Neudesin is a small secreted human protein with a cytochrome b5-like fold. The site addressed here spanned several helices and loops, where aromatic and aliphatic side chains lay alongside lysines and acidic residues.

Target sequence: GQTPRPAERGPPVRLFTEEELARYGGEEEDQPIYLAVKGVVFDVTSGKEFYGRGAPYNALTGKDSTRGVAKMSLDPADLTHDTTGLTAKELEALDEVFTKVYKAKYPIVGYTARRILNEDGSPNLDFKPEDQPHFDIKDEF

Starting minibinder, 63 residues: NLEKKIQKLFFFFMFEFQRFEAIVEKYRKGKTSPKEFIKELIKFLKSFLKKFSEMLEEIEEEL

A model of the two together, with the target as the first chain:
């Protein structure tokens, strides 16, 4: 029989487990600082005055902080990917910050396992890689 | 509570400053013309002032 081989197109995608991502929370000065929003992992090292060890928003790093970004909150209960119960205004703010701050300013280095994979380890059919054109200027906001 | 509203205000400033930095860096790297830069900056500042005023009103109501 023929072995089916899915057509693999596009660049390699780096997957981050929660444990791997946690290594990049700014505790080691010689390591990059990573932060995930909407399951997209950004290298926020160039923003270390905000995100580095001892900086005011370090709590957002080393994890998927989607909820905290949406709510503008550092409460421990909000330091999670979970968007359950967010208002339309909070979701709009999340998308605005995601696009106008994170995608605009910080390089993408990978994606969380939760965004790429289902719980059973199979590919998430809803996954779509984000683009990050170096020359794209967003004027609509 | 007032303390949470103040923390949210500082968080808001942190995001808005990073948006401003992104606009400026594109211009400094030559990715926008002076005219495009000024239009983007004006749009940003108008949005910032509106949001900032709304947040200040919310805090003022707690006084």
């Amino acid at each position: 029989g023929q072995t089916p081989r899915p057509a693999e197109r596009g660049p390699p995608v780096r997957l981050f487990t929660e444990e791997e991502l946690a290594r990049y929370g700014g505790e080691e000065e010689d390591q990059p600082i990573y932060l995930a929003v909407k399951g997209v992992v950004f290298d926020v090292t160039s923003g270390k005055e905000f995100y580095g060890r001892g900086a005011p928003y370090n709590a957002l790093t080393g994890k998927d902080s989607t909820r905290g970004v949406a709510k503008m909150s550092l409460d421990p209960a909000d330091l999670t990917h979970d968007t359950t119960g967010l208002t339309a205004k909070e979701l709009e703010a999340l998308d605005e910050v995601f696009t106008k701050v994170y995608k605009a300013k910080y390089p993408i280095v990978g994606y969380t396992a939760r965004r790429i994979l289902n719980e059973d380890g199979s590919p998430n059919l809803d996954f779509k890689p984000e683009d990050q054109p170096h020359f794209d200027i967003k004027d609509e906001f | 509570n007032l303390e949470k509203k103040i923390q949210k205000l500082f968080f808001f400033f942190m995001f808005e400053f990073q948006r401003f930095e992104a606009i400026v860096e594109k211009y400094r790297k030559g990715k926008t013309s002076p005219k495009e830069f000024i239009k983007e900056l004006i749009k940003f500042l108008k949005s910032f002032l509106k949001k900032f005023s709304e947040m200040l009103e919310e805090i003022e109501e707690e006084l």

All structures and changes in binding described here were predicted by computation, not measured.

The starting binder met the target mainly through helix 1. Its Phe11, Met14 and Phe15 lay against a hydrophobic surface that included target Phe50, Tyr57, Met72 and Val97, while its Gln18 hydrogen-bonded to target Tyr51 and Tyr106. Binder Lys4 formed a salt bridge with target Asp75, binder Glu21 with target Lys105, and binder Arg19 and Lys51 with target Glu96. Each variant was made by mutating the best binder so far, called the reference.

## Variant 1: positions 17 and 21

With the starting design as the baseline, Phe17→Ala and Glu21→Asp kept predicted affinity about level. On helix 1, alanine gave up most of the ring's contact with target Phe50. The shorter Asp21 retained the salt bridge to target Lys105 and no longer sat near the like charge of target Glu49. A loss and a gain may have cancelled, and neither mutation was kept.

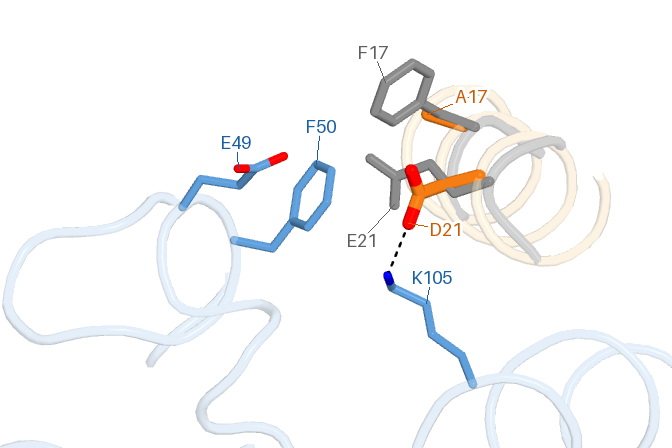
Phe17→Ala and Glu21→Asp beside target Glu49, Phe50 and Lys105, with old side chains gray, new ones orange and target residues blue. Throughout, dashed lines are the polar contacts of just the one model drawn; the text counts only contacts that most of the models share.

## Variant 2: positions 19 and 31

The thing to know about Arg19→Glu with Lys31→Glu is that the pair left the modelled interaction much as it was. Binder position 19 lost its salt bridge to target Glu96 and its contact with Val101, but stayed against target Lys100. In the binder's loop, Glu31 only grazed target His134. The reference was unchanged.

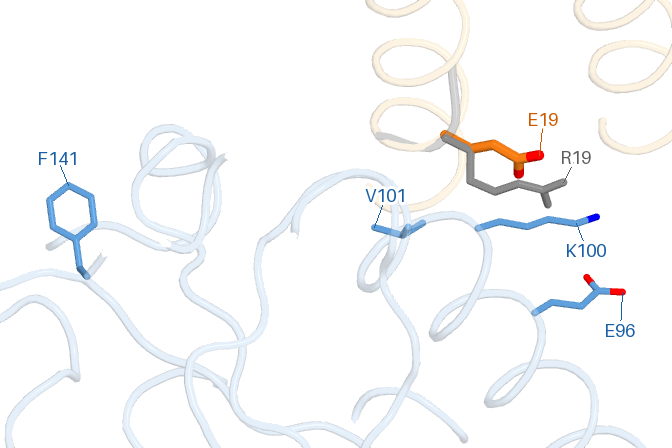
Arg19→Glu with target Glu96, Lys100, Val101 and Phe141.

## Variant 3: positions 19 and 21

For Arg19→Glu with Glu21→Asp, the computed result was a slight gain in binding over the reference. Glu19 again kept only the contact with target Lys100, while Asp21 held its salt bridge to target Lys105 away from Glu49. Less repulsion between like charges at both positions could explain the gain, though neither mutation was tested alone. This variant became the reference.

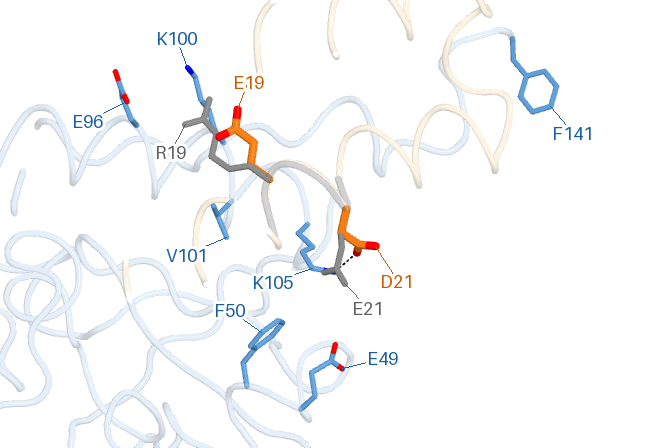
Arg19→Glu and Glu21→Asp among target residues including Glu49, Glu96, Lys100 and Lys105.

## Variant 4: positions 19 and 22

Carrying Glu19→Gln and Ala22→Val, the modelled complex appeared about as stable as the reference. Glutamine rested on target Lys100 as glutamate had. One turn along helix 1, valine reached target Ala104 as well as Lys105, but binder Gln18 lost its packing against target Tyr51. Neither mutation was carried forward.

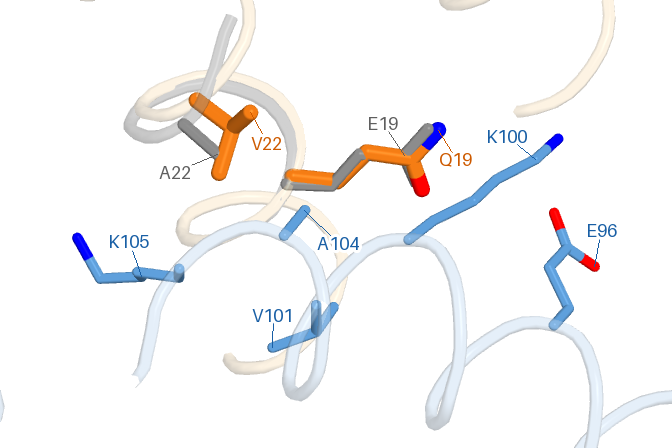
Glu19→Gln and Ala22→Val near target Lys100, Ala104 and Lys105.

## Variant 5: positions 8 and 11

Note on Lys8→Glu with Phe11→Glu: predicted binding fell sharply. In the reference, Lys8 lay against target Met72, and Phe11 nestled among target Tyr57, Leu60, Met72, Ser73 and Leu74. The variant could not be placed reliably on the target, so its contacts were unknown. Putting a charge where a ring had filled a hydrophobic pocket was a plausible cause, although the two mutations were not separated. Both were dropped.

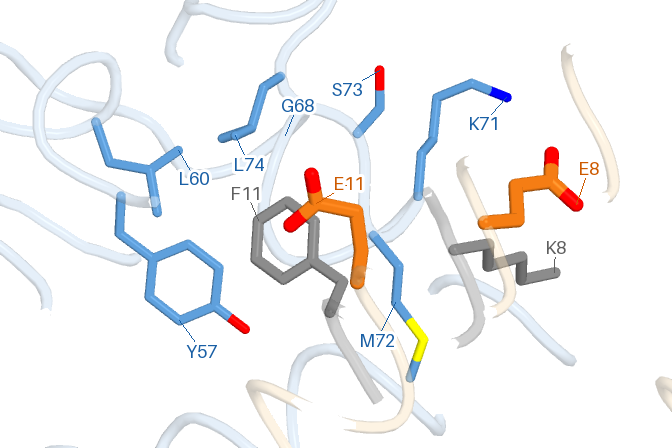
Lys8→Glu and Phe11→Glu with target residues including Tyr57, Leu60, Met72 and Leu74.

## Variant 6: positions 14 and 22

Relative to the reference, Met14→Val and Ala22→Tyr lowered predicted affinity. Val14 still touched target Phe50 and Tyr57, and Tyr22 added packing and a hydrogen bond to the backbone of target Ala104. New salt bridges formed near the target's C-terminus, but binder Phe10 lost its backbone hydrogen bond to target Tyr57, and binder Phe12 left target Met72. The β-branched valine or the bulky tyrosine may have shifted helix 1. The reference stood.

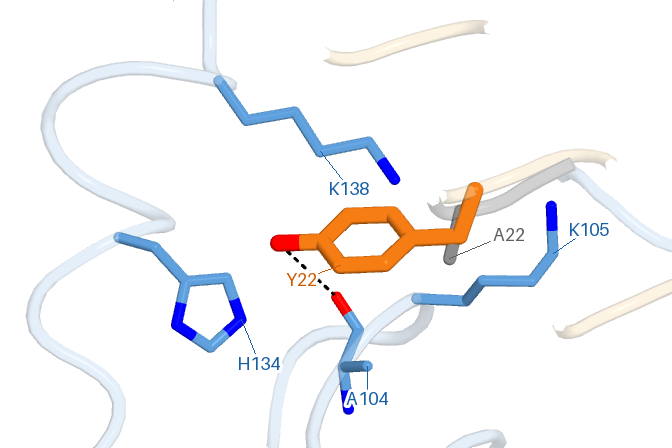
Ala22→Tyr with target Ala104, Lys105, His134 and Lys138.

## Variant 7: positions 15 and 21

The main point about Phe15→Leu with Asp21→Glu is that it strengthened the predicted interaction. Phe15 had touched target Val69, Met72, Val97 and Tyr102, whereas leucine touched only Met72 and Val97. Glu21, the starting residue restored, kept the salt bridge to target Lys105 and again approached target Glu49. These contacts did not explain the gain, though leucine may have fitted with less strain. The new reference differed from the start by Phe15→Leu and Arg19→Glu.

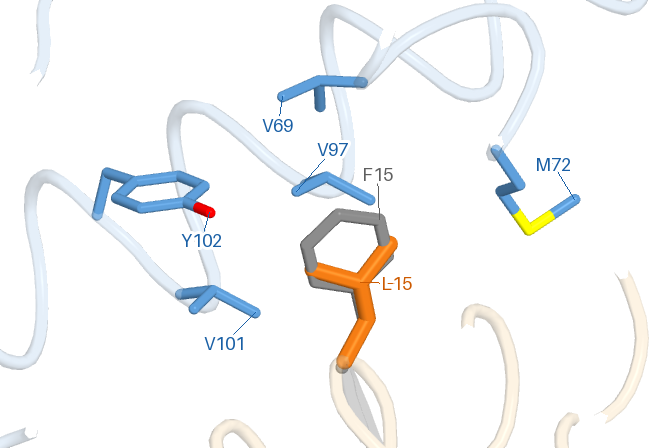
Phe15→Leu among target Val69, Met72, Val97, Val101 and Tyr102.

## Variant 8: positions 43 and 49

Binding was computed for Lys43→Glu with Leu49→Ile, and the result was near parity with the reference. Both positions lay on helix 2 and made no lasting contact with the target before or after, consistent with the flat outcome. The pair was not kept.

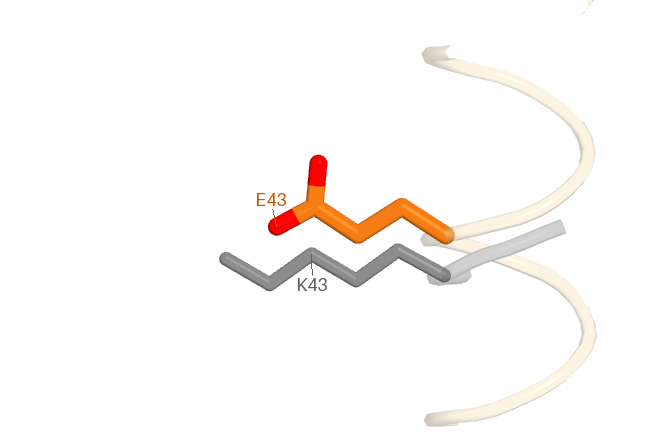
Lys43→Glu, with no target residue near enough to be drawn.

## Variant 9: positions 22 and 49

With Ala22→Val and Leu49→Ile, the complex was predicted to be about as stable as the reference. Valine turned alanine's glancing contacts with target Ala104 and Lys105 into firm packing, while Ile49 stayed off the interface. Binder Gln18 again lost its packing against target Tyr51, which may have offset any benefit. The reference remained in place.

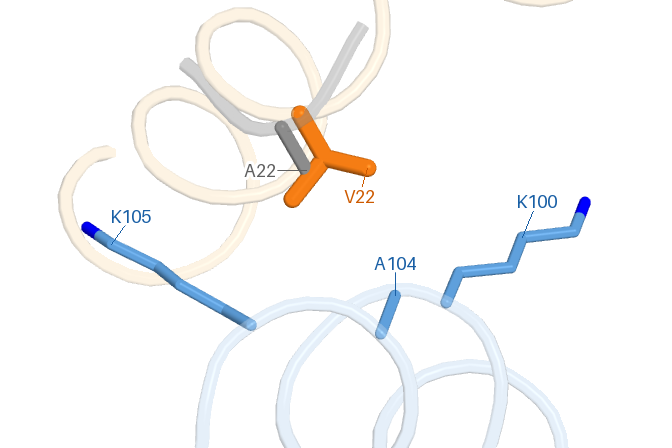
Ala22→Val beside target Lys100, Ala104 and Lys105.

## Variant 10: positions 19 and 51

Note on Glu19→Gln with Lys51→His: computed binding went down. Gln19 gained a hydrogen bond to target Lys100, but on helix 2, the short and mostly neutral histidine did not maintain lysine's salt bridge to target Glu96. Because Gln19 had been tolerated in variant 4, the lost bridge was the likelier cause, though this was not isolated. Both mutations were discarded.

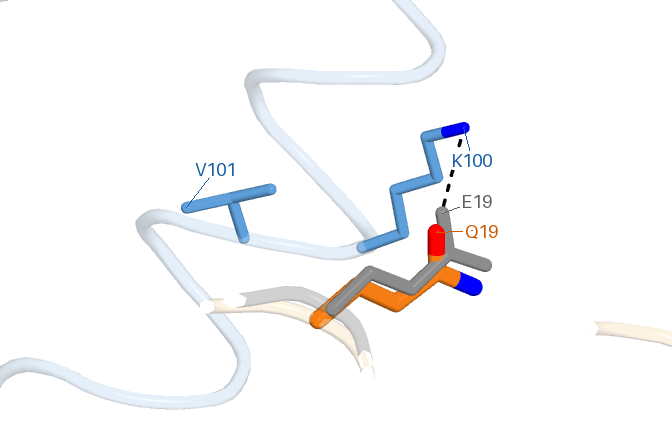
Glu19→Gln beside target Lys100 and Val101.

## Variant 11: positions 18 and 51

With the reference as the baseline, Gln18→Met and Lys51→His greatly lowered predicted affinity. No dependable binding arrangement emerged. Gln18 had sat among target Phe50, Tyr51 and Val101 and hydrogen-bonded to Tyr51 and Tyr106, a role that methionine, lacking an amide, would fill poorly. His51 had accompanied a smaller loss in variant 10, suggesting that removing the glutamine did further damage. Neither mutation was retained.

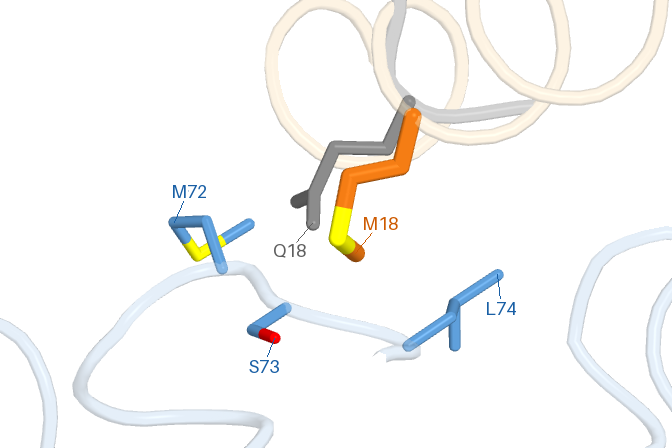
Gln18→Met, with the old binder laid onto the new pose and target Met72, Ser73 and Leu74 drawn.

## Variant 12: positions 22 and 31

The thing to know about Ala22→Val with Lys31→Ile is that it left the predicted interaction essentially alone. Valine again settled against target Ala104 and Lys105. In the binder's loop, Lys31 had brushed target Ile137, whereas isoleucine lay against target Phe135. The extra contacts at this edge of the site apparently counted for little, and the reference was unchanged.

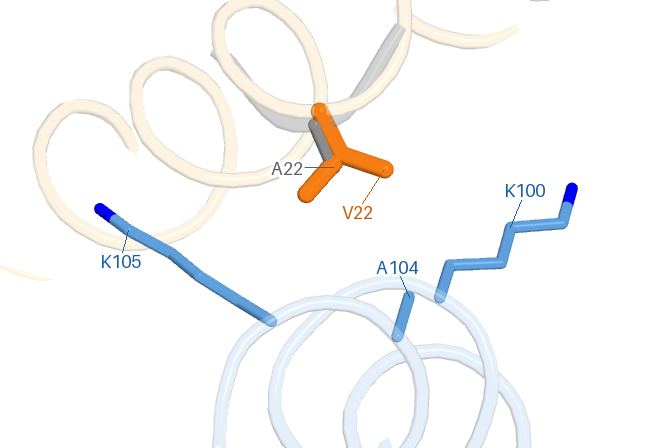
Ala22→Val with target Lys100, Ala104 and Lys105.

## Variant 13: positions 10 and 29

For Phe10→Ile with Lys29→Gln, predicted binding came out level with the reference. Ile10 only skimmed target Tyr57, and the backbone hydrogen bonds from binder positions 10 and 11 to that tyrosine disappeared, apparently at little cost. At the end of helix 1, Gln29 lost lysine's faint contacts with target Lys138 and Phe141. The variant was set aside.

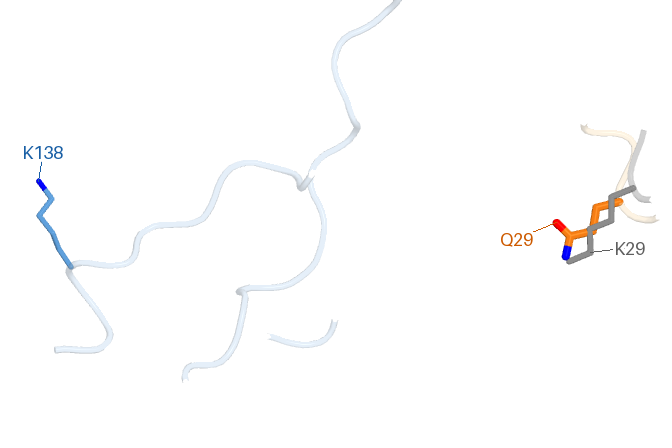
Lys29→Gln near target Lys138.

## Variant 14: positions 11 and 15

Carrying Phe11→Val and Leu15→Tyr, the modelled complex appeared less stable than the reference. Val11 kept contact with target Tyr57, Met72 and Leu74 but lost Leu60, Ser73 and the backbone hydrogen bond to Tyr57. Tyr15 reached further than leucine, adding target Val69, Val101 and a hydrogen bond to Tyr102. An underfilled pocket at binder position 11, crowding at position 15, or both could account for the loss. Neither mutation was kept.

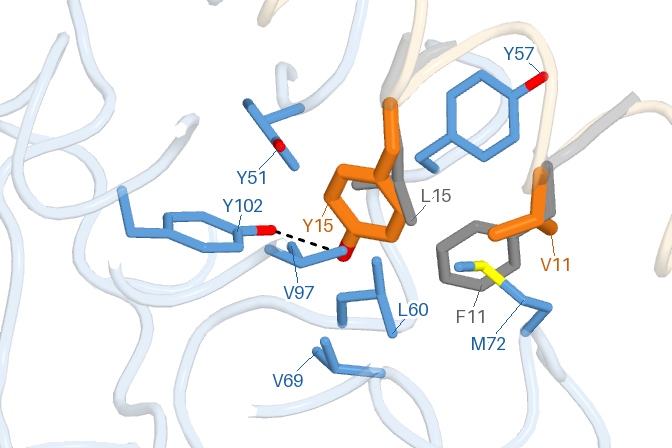
Phe11→Val and Leu15→Tyr among target residues including Tyr57, Leu60, Met72 and Tyr102.

## Variant 15: positions 29 and 31

Note on Lys29→Asn with Lys31→Ile: predicted binding stayed put. Both lysines had made only marginal contact with the target's C-terminal stretch. Asn29 made no stable contact and Ile31 just reached target His134, so little was lost or gained. The reference stood.

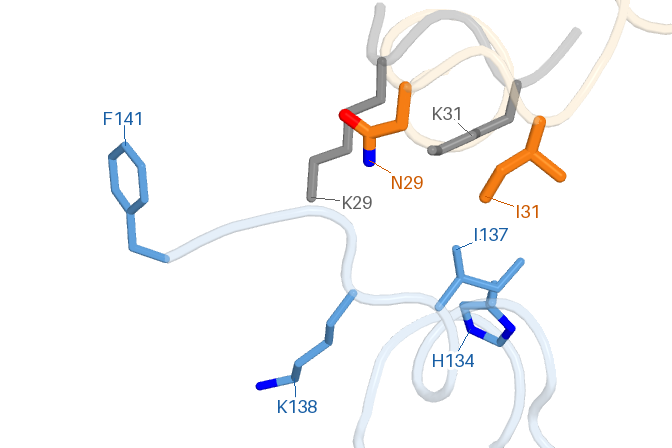
Lys29→Asn and Lys31→Ile near target His134, Ile137, Lys138 and Phe141.

## Variant 16: positions 22 and 43

Against the reference, Ala22→Val and Lys43→Glu slightly raised predicted affinity. Valine packed against target Ala104 and Lys105, which alanine had scarcely reached, while Glu43 remained off the interface. The packing may have helped, as might a more negative binder facing the site's lysines. However, each mutation had appeared in neutral variants, so neither could take the credit. Both entered the reference.

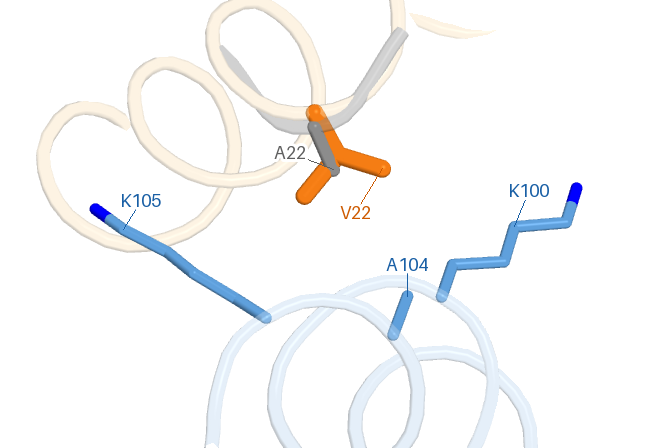
Ala22→Val next to target Lys100, Ala104 and Lys105.

## Variant 17: positions 10 and 14

The main point about Phe10→Lys with Met14→Trp is that it weakened the modelled interaction. Tryptophan kept methionine's contacts with target Phe50 and Tyr57 and added Tyr51 and Leu60, while Lys10 hardly met target Tyr57. The backbone hydrogen bonds to that tyrosine vanished, and binder Leu15 lost target Met72 and Tyr102. Variant 13 had tolerated losing those bonds, so the large indole may have pried the helix away, though the new charge could also have contributed. Both mutations were dropped.

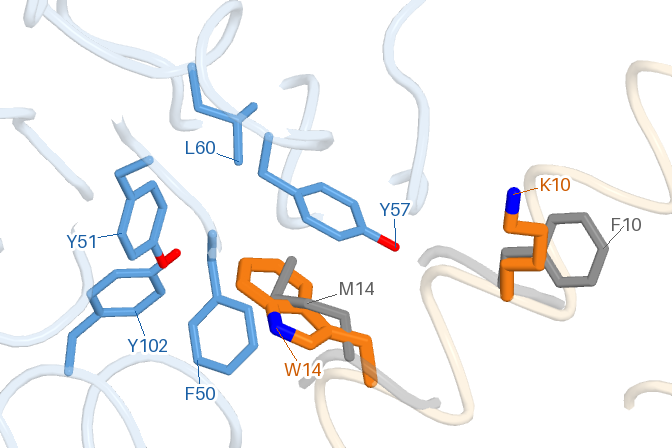
Phe10→Lys and Met14→Trp with target Phe50, Tyr51, Tyr57, Leu60 and Tyr102.

## The resulting design

The best design was variant 16, which carried Phe15→Leu, Arg19→Glu, Ala22→Val and Lys43→Glu. Its predicted binding was far better than that of the start, and its interface was modelled with confidence.

Final sequence: NLEKKIQKLFFFFMLEFQEFEVIVEKYRKGKTSPKEFIKELIEFLKSFLKKFSEMLEEIEEEL

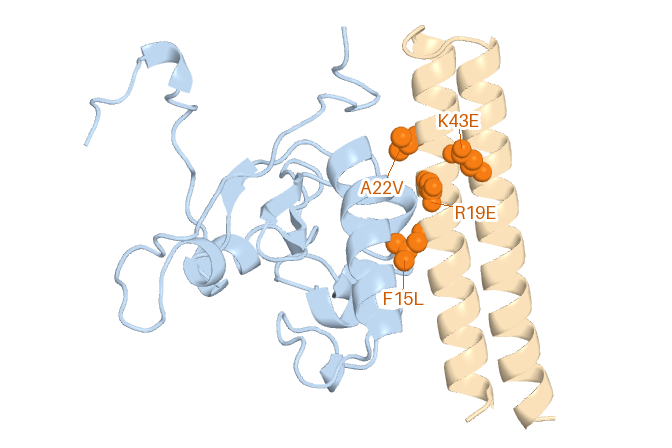
The whole final complex, with the target pale blue, the binder pale orange and the side chains that differ from the start as orange spheres.

## What the predictions favored

Because mutations came in pairs, preferences at single positions remained inferences. The predictions favored an interface carried by binder positions 11, 14, 15 and 18, on one face of helix 1. Position 11 suited a phenylalanine reaching target Tyr57, Leu60 and Met72, and position 14 a flexible methionine against target Phe50 and Tyr57. Position 15 did best with leucine rather than an aromatic ring, and position 18 with a glutamine able to hydrogen-bond to target Tyr51 and Tyr106.

Around this core, the favored binder placed Glu19 by target Lys100, an acidic residue at position 21 by target Lys105, and a compact Val22 against target Ala104. Its Lys4, Lys51 and Glu54 paired with target Asp75, Glu96 and Lys89, respectively. Binder positions 29, 31 and 49 appeared largely indifferent to the mutations tried.

The predictions disfavored variants that put a charged or small residue at binder position 11, replaced Met14 with a β-branched or very bulky one, or removed the Gln18 amide or the Lys51 charge. Large aromatics at positions 14, 15 and 22 added contacts yet belonged to designs with weaker predicted binding, suggesting that this site rewarded a well-seated helix more than extra bulk.